Interviewer: The target is an anti-sigma factor antagonist from Streptosporangiaceae.

Target sequence: MAELHISTEPITSDAGDGGSSGSLGVVTVRGTLDFITHEAASELFDKAFAQYGPHLVMDLLGLDFLDSRATGLLVSCWKRALDEGGWLALVAVEKGAARALWITGLASHVPVFPTVEAALAAAPPRAPQ

Starting minibinder: NDDDDSASSRTRRPMMSLYSSTMDRYREAVEKLNASGGDDEEIKYIISQPAGLLSSLRHIIQN

In silico complex, binder last:
Amino acid sequence: MAELHISTEPITSDAGDGGSSGSLGVVTVRGTLDFITHEAASELFDKAFAQYGPHLVMDLLGLDFLDSRATGLLVSCWKRALDEGGWLALVAVEKGAARALWITGLASHVPVFPTVEAALAAAPPRAPQ
Amino acid sequence: NDDDDSASSRTRRPMMSLYSSTMDRYREAVEKLNASGGDDEEIKYIISQPAGLLSSLRHIIQN
């Protein structure tokens, strides 16, 4: 059976964050992301954007499977981040369930890091202005 | 030119660049299929990914 678990955690960038400034969300995706789970995933990604603004790190290390339709969903998220003046990065490794990112060439366009920590270190500053 | 919309215009070039890269990956996958004799399940998976993404990209780019 296809199972999908998505959770989102804020990253407090510093003490100046104050609880209402531009934050970054880490979206952790586990299980299967495919045409069966696609709609549920899309809704949860929309909520992450609404809650944390357009700065997201999507942690895909816990994925078991990713199909081409779901890869298109990730592209749509990336486009939304760019449209909203933000930043999106993926956390994945080439030999894993997210290998489609490399097979399609997406990993050469969206920033991809082997760990959440590396992605957070590369995230652009988010001014609370 | 018609890059009049501030939000949509920002993403057109990255999306077109991705489309081109995905097309290159599709061509590479077809070459591997031809070299393998056509029935390798992993190569079928490798072909299906850029093919499916190209379909999605056509839709995404139009918006």

Designer: All structures and binding effects discussed here are computed predictions, not measurements.

Interviewer: What does T11I+V30I+I46Q do to the binder?

Designer: Predicted affinity is higher, so this becomes the baseline. In helix 1, Ile11 loses threonine's hydrogen bond to target Asp83 but still rests against it, Lys79 and Leu82. Ile30 has no lasting target contact. In helix 2, Gln46 keeps the contact with target Ile103, which binder Pro50 now joins. No single mutation can take the credit.

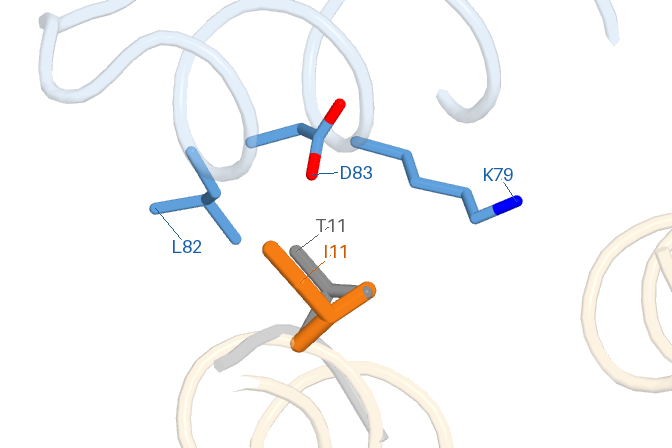
T11I beside target Lys79, Leu82 and Asp83, with the old side chain gray, the new one orange and target residues blue. In every panel, a dashed line is a polar contact in that particular model; the text follows the consensus of the predictions, so the two can differ.

Interviewer: And R25H+Y45R+S56V?

Designer: That variant is inferior by the score. His25 shifts arginine's hydrogen bond from the backbone of target Trp102 to that of Ile103, and Val56 settles against target Gly72. Arg45 gives up tyrosine's packing on target Arg99 and Ile103, perhaps because the two arginines repel.

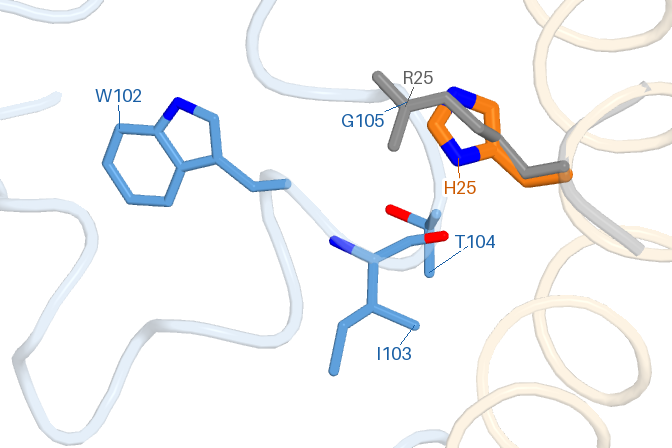
R25H with target Trp102, Ile103, Thr104 and Gly105.

Interviewer: What about Y45P+Q49N+L53Y?

Designer: Predicted affinity is far lower, and no reliable binding pose emerges. The original residues cover target Thr71, Arg99, Ala100, Ile103 and Thr104. Proline may disrupt helix 2, or tyrosine may crowd position 53, but both are inferences.

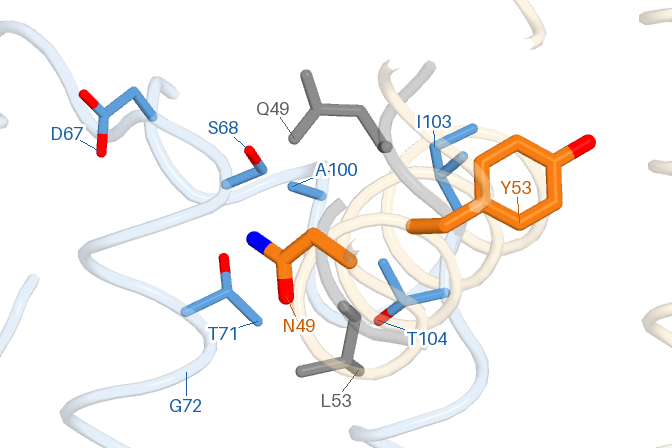
L53Y and Q49N overlaid on the baseline's pose, near target Ser68, Thr71, Ala100, Ile103 and Thr104.

Interviewer: How does S17Q fare?

Designer: Predicted affinity is essentially unchanged, and the baseline stays. Both side chains only graze target His109, so the extra length appears to add nothing.

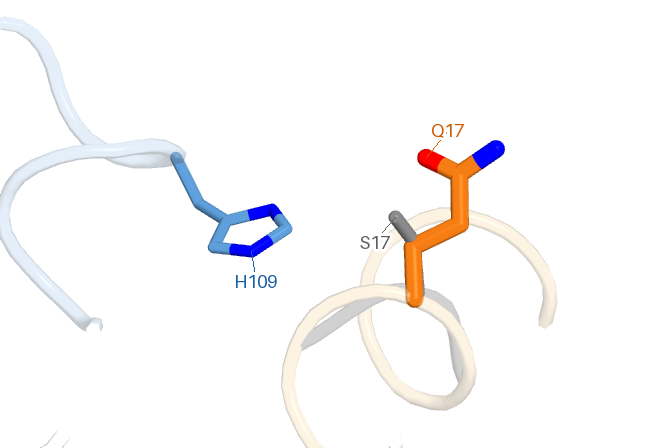
S17Q beside target His109.

Interviewer: And L18R+S21K+R25Y?

Designer: It is far inferior by the score, with no dependable pose. In the baseline, Leu18 lies among target Val75, Trp78, Leu106 and His109, Ser21 hydrogen-bonds to His109, and Arg25 bonds to the target's Trp102 backbone. Putting a charge into leucine's largely nonpolar site is one plausible cost.

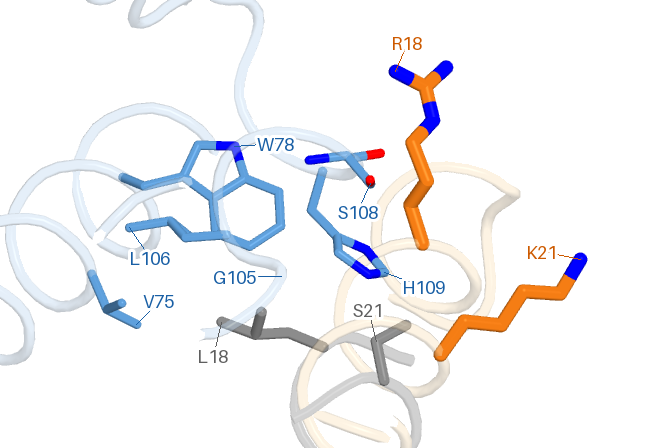
L18R and S21K overlaid on the baseline's pose, near target Val75, Trp78, Leu106 and His109.

Interviewer: What happens with L18I+Y45D+G52K?

Designer: Predicted affinity is much lower. Ile18 misses target Val75, which leucine reaches, and Asp45 trades tyrosine's packing for a salt bridge with target Arg99. Lys52 adds contact with target Ser68. The new interactions may not repay the lost nonpolar fit.

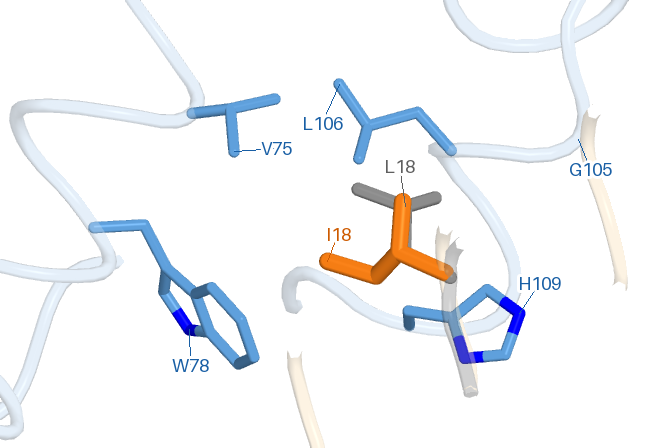
L18I with target Val75, Trp78, Leu106 and His109.

Interviewer: What about P14R+P50M+S56E?

Designer: This variant is superior by the score and becomes the baseline. Arg14 keeps proline's contacts with target Trp78 and Leu82, while Met50 covers target Thr104 as well as Ile103. Where serine only brushes target Gly72, Glu56 packs against it and forms a salt bridge with target Arg69. Removing two prolines may also steady the helices, though the contributions cannot be separated.

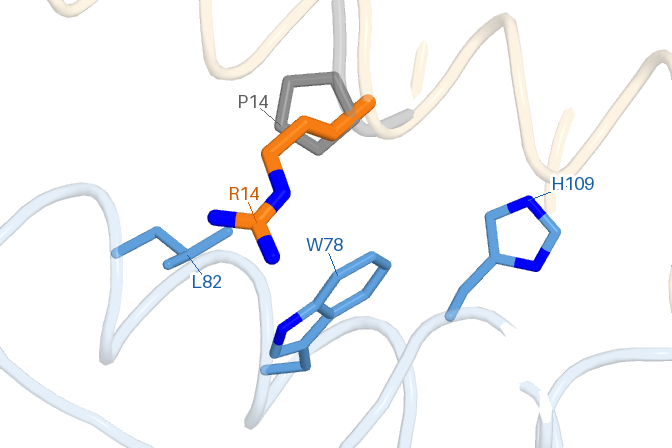
P14R with target Trp78, Leu82 and His109.

Interviewer: And M50W?

Designer: Predicted affinity is far lower. Trp50 retains methionine's contacts with target Ile103 and Thr104 and adds a hydrogen bond to the Ile103 backbone. However, binder Thr22 and Arg25 stop packing against Thr104, and Arg25 loses its bond to target Trp102. The bulky ring seems to displace helix 1.

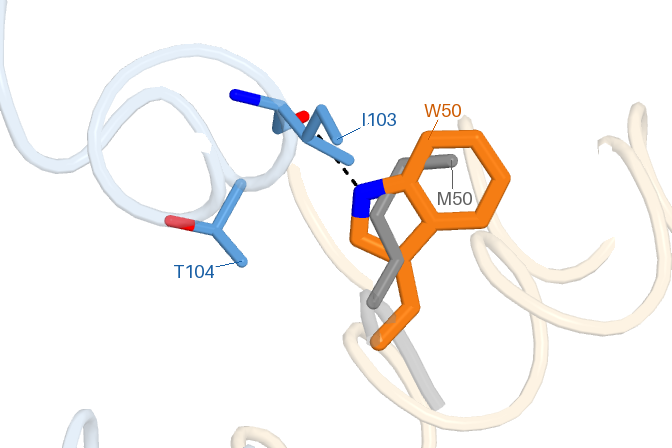
M50W with target Ile103 and Thr104.

Interviewer: What does Y45W do?

Designer: The score rates it about equal, so Tyr45 stays. Tryptophan still lies against target Arg99 and exchanges Ile103 for Ala100. Either aromatic ring appears to suit this spot.

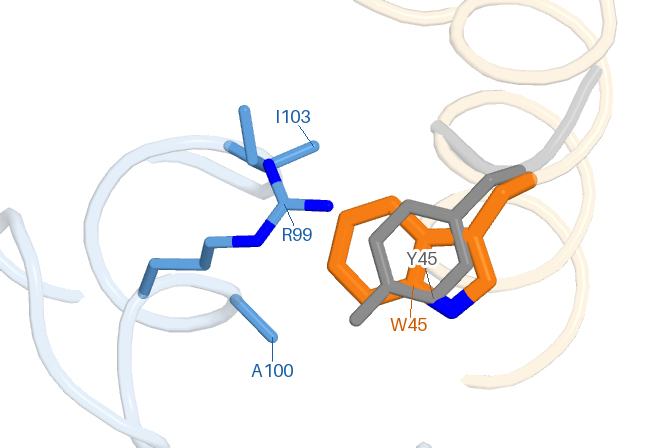
Y45W with target Arg99, Ala100 and Ile103.

Interviewer: How about R14I+T22I+E56D?

Designer: Predicted affinity is lower. Ile14 loses target Leu82, and Ile22 has no hydroxyl to maintain threonine's bond to the target's Thr104 backbone. The shorter Asp56 keeps the salt bridge with target Arg69 but no longer packs against it. Binder Ser17 and Arg25 also lose hydrogen bonds, so the cost may be shared.

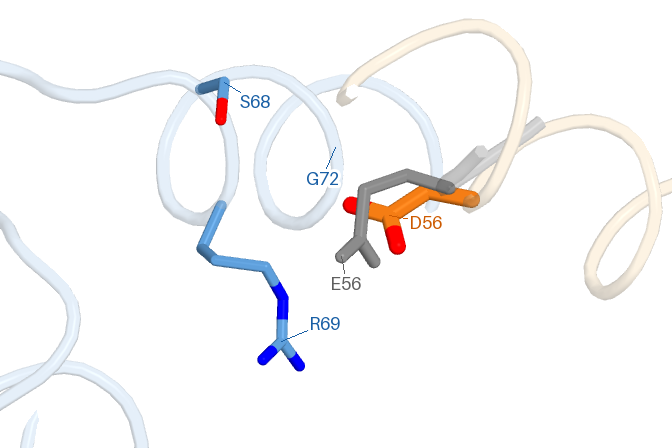
E56D with target Ser68, Arg69 and Gly72.

Interviewer: And Q46R?

Designer: Predicted affinity holds about level, and Gln46 remains. Arginine preserves the contact with target Ile103. It brings a positive charge near target Arg99, but with no evident net penalty.

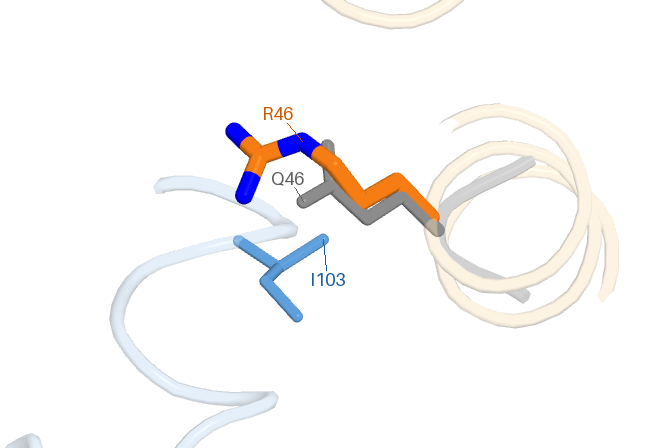
Q46R beside target Ile103.

Interviewer: What happens with L53W?

Designer: It is far inferior by the score. Trp53 adds target Gly72 and Val75 to leucine's partners, Thr71 and Thr104. Yet binder Leu57 loses target Val75, and binder Ile60 loses target Ser76. The large ring probably wedges the end of helix 2 away from the surface.

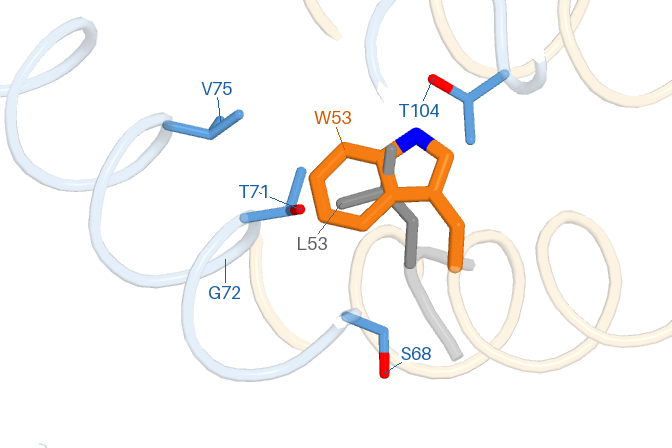
L53W with target Ser68, Thr71, Gly72, Val75 and Thr104.

Interviewer: What about R14A+E42A+Q46Y?

Designer: Predicted affinity is much lower. Ala14 keeps target Trp78 but loses Leu82, while Tyr46 meets target Ile103 as glutamine does. Ala42 removes the salt bridge with target Arg99, a plausible cost that this combination does not isolate.

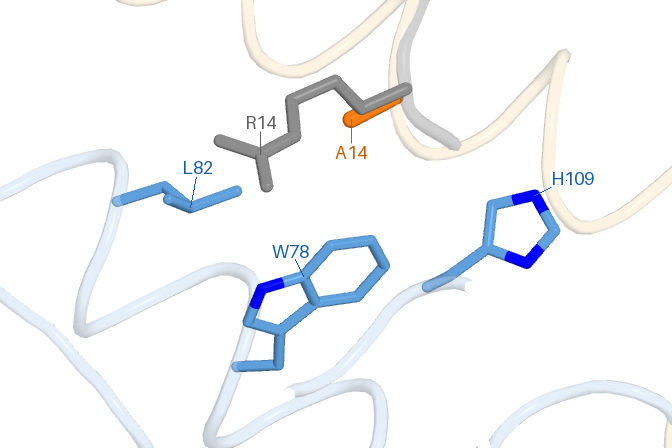
R14A with target Trp78, Leu82 and His109.

Interviewer: And I11H?

Designer: By the score, it is inferior. His11 keeps isoleucine's contacts with target Leu82 and Asp83, adds Lys79 and hydrogen-bonds to Asp83. Those contacts do not explain the decline. Nonpolar packing beside Leu82 may matter more than a polar bond that competes with water.

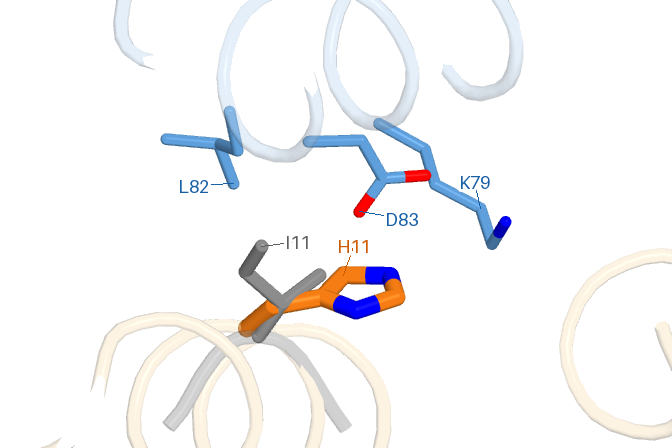
I11H with target Lys79, Leu82 and Asp83.

Interviewer: How does L18H+R25F+E42Q fare?

Designer: Predicted affinity is far lower. His18 gains a hydrogen bond to the target's Leu106 backbone but loses Val75. Phe25 still lies against target Thr104 and Gly105 but cannot bond to Trp102, and neutral Gln42 forfeits the salt bridge with target Arg99. Any of these losses could contribute.

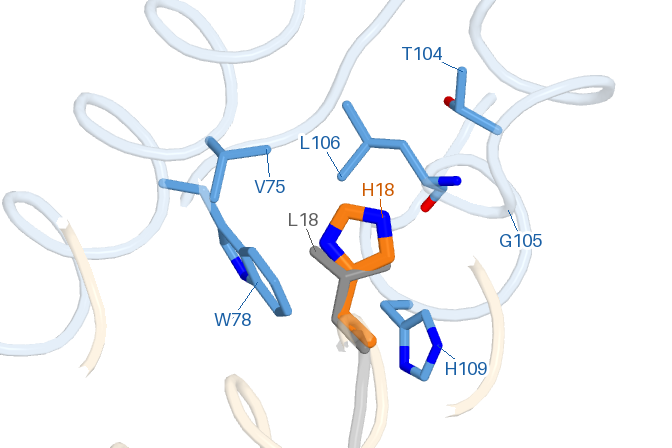
L18H with target Val75, Trp78, Leu106 and His109.

Interviewer: And Q46K?

Designer: It ties roughly with the baseline by the score and is not kept. Lysine meets target Ile103 just as glutamine and arginine do, suggesting that a flexible carbon stem suffices and the tip matters little.

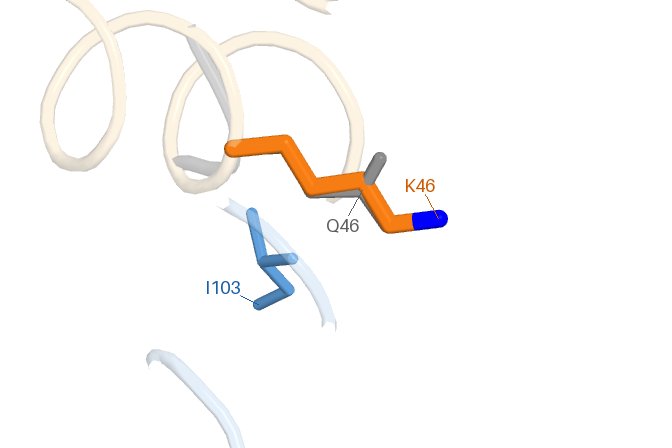
Q46K beside target Ile103.

Interviewer: What about R14G+E56Q+L57M?

Designer: Predicted affinity is about the same, so the baseline stands. Gly14 gives up arginine's packing on target Trp78 and Leu82, and Met57 only skims target Val75. Gln56 still lies along target Arg69, swapping the salt bridge for a hydrogen bond to the target's Ser68 backbone. Neither Arg14 nor that bridge looks indispensable, although the mutations could offset one another.

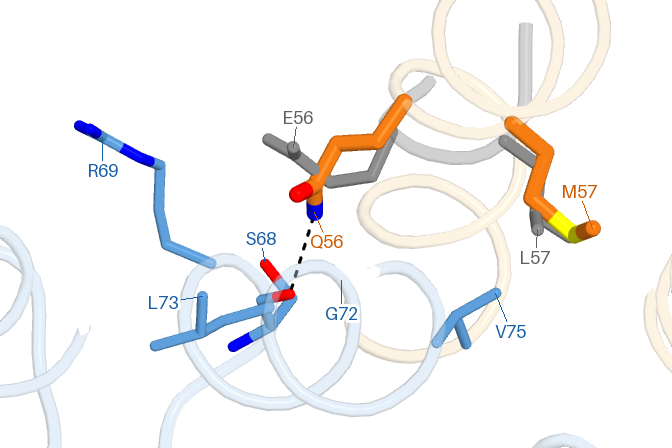
E56Q and L57M with target Ser68, Arg69, Gly72, Leu73 and Val75.

Interviewer: What does Q49F do?

Designer: Predicted affinity is higher, and Phe49 enters the baseline. Glutamine only skirts this part of the target, whereas the ring packs against Asp67, Ser68, Thr71, Ala100 and Thr104. It appears to fill an underused hollow, outweighing the lost packing of binder Thr22 on Thr104 and binder Tyr45 on target Ile103.

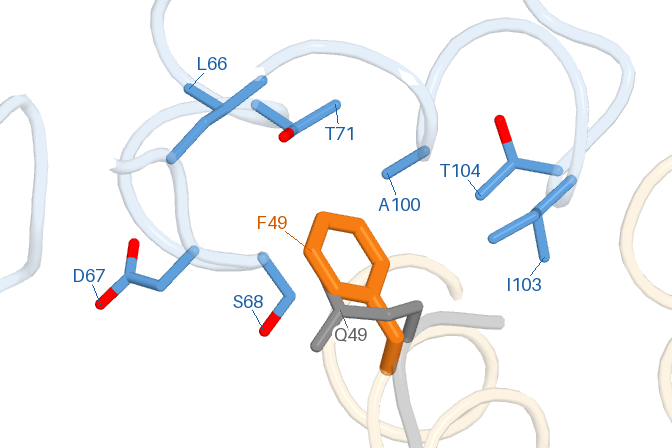
Q49F with target Asp67, Ser68, Thr71, Ala100 and Thr104.

Interviewer: And Q46I+M50P+E56S?

Designer: Restoring these starting residues is far inferior by the score. Ile46 still meets target Ile103, but Pro50 makes only glancing contact with Ile103 and Thr104, and Ser56 loses target Arg69. Binder Phe49 also slips off target Thr71 and Thr104, suggesting that its fit depends on its helix 2 neighbors.

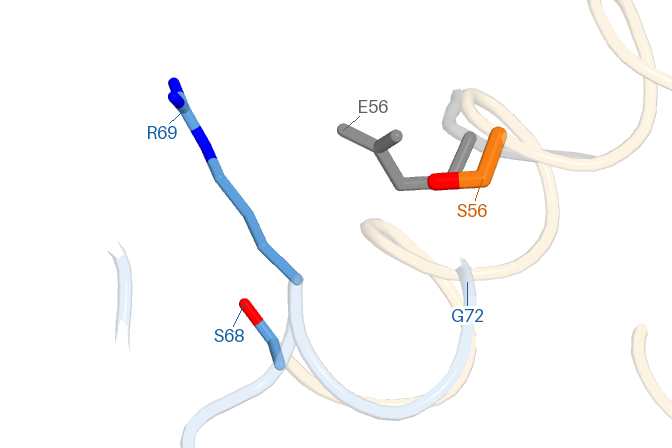
E56S with target Ser68, Arg69 and Gly72.

Interviewer: Which design is best overall?

Designer: The one carrying T11I+P14R+V30I+I46Q+Q49F+P50M+S56E. Its predicted affinity is far higher than the starting design's, and its interface is modelled with confidence.

Final sequence: NDDDDSASSRIRRRMMSLYSSTMDRYREAIEKLNASGGDDEEIKYQISFMAGLLSELRHIIQN

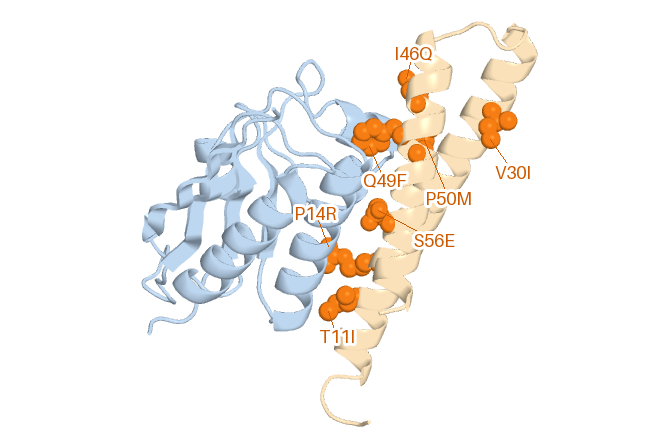
The final complex, with the target pale blue, the binder pale orange and side chains that differ from the start shown as orange spheres.

Interviewer: What does this target want from a binder?

Designer: The predictions favor well-fitted nonpolar side chains on both helices. Single mutations give the clearest evidence: phenylalanine at binder position 49 beside target Thr71 and Ala100, methionine over tryptophan at 50, leucine over tryptophan at 53, and isoleucine over histidine at 11. Leu18 against target Val75 and Leu106 also looks worth preserving, though it only changes in combinations.

With that same caveat, the predictions favor Thr22 and Arg25 bonding to the target backbone, Glu42 pairing with target Arg99, and a long polar residue at 56 alongside target Arg69. Position 45 accepts tyrosine or tryptophan, 46 accepts glutamine, arginine or lysine, and 14 and 17 appear fairly tolerant.

They argue against prolines in the contacting stretch of helix 2, polar residues at 18, and bulk that gains contacts by displacing its neighbors.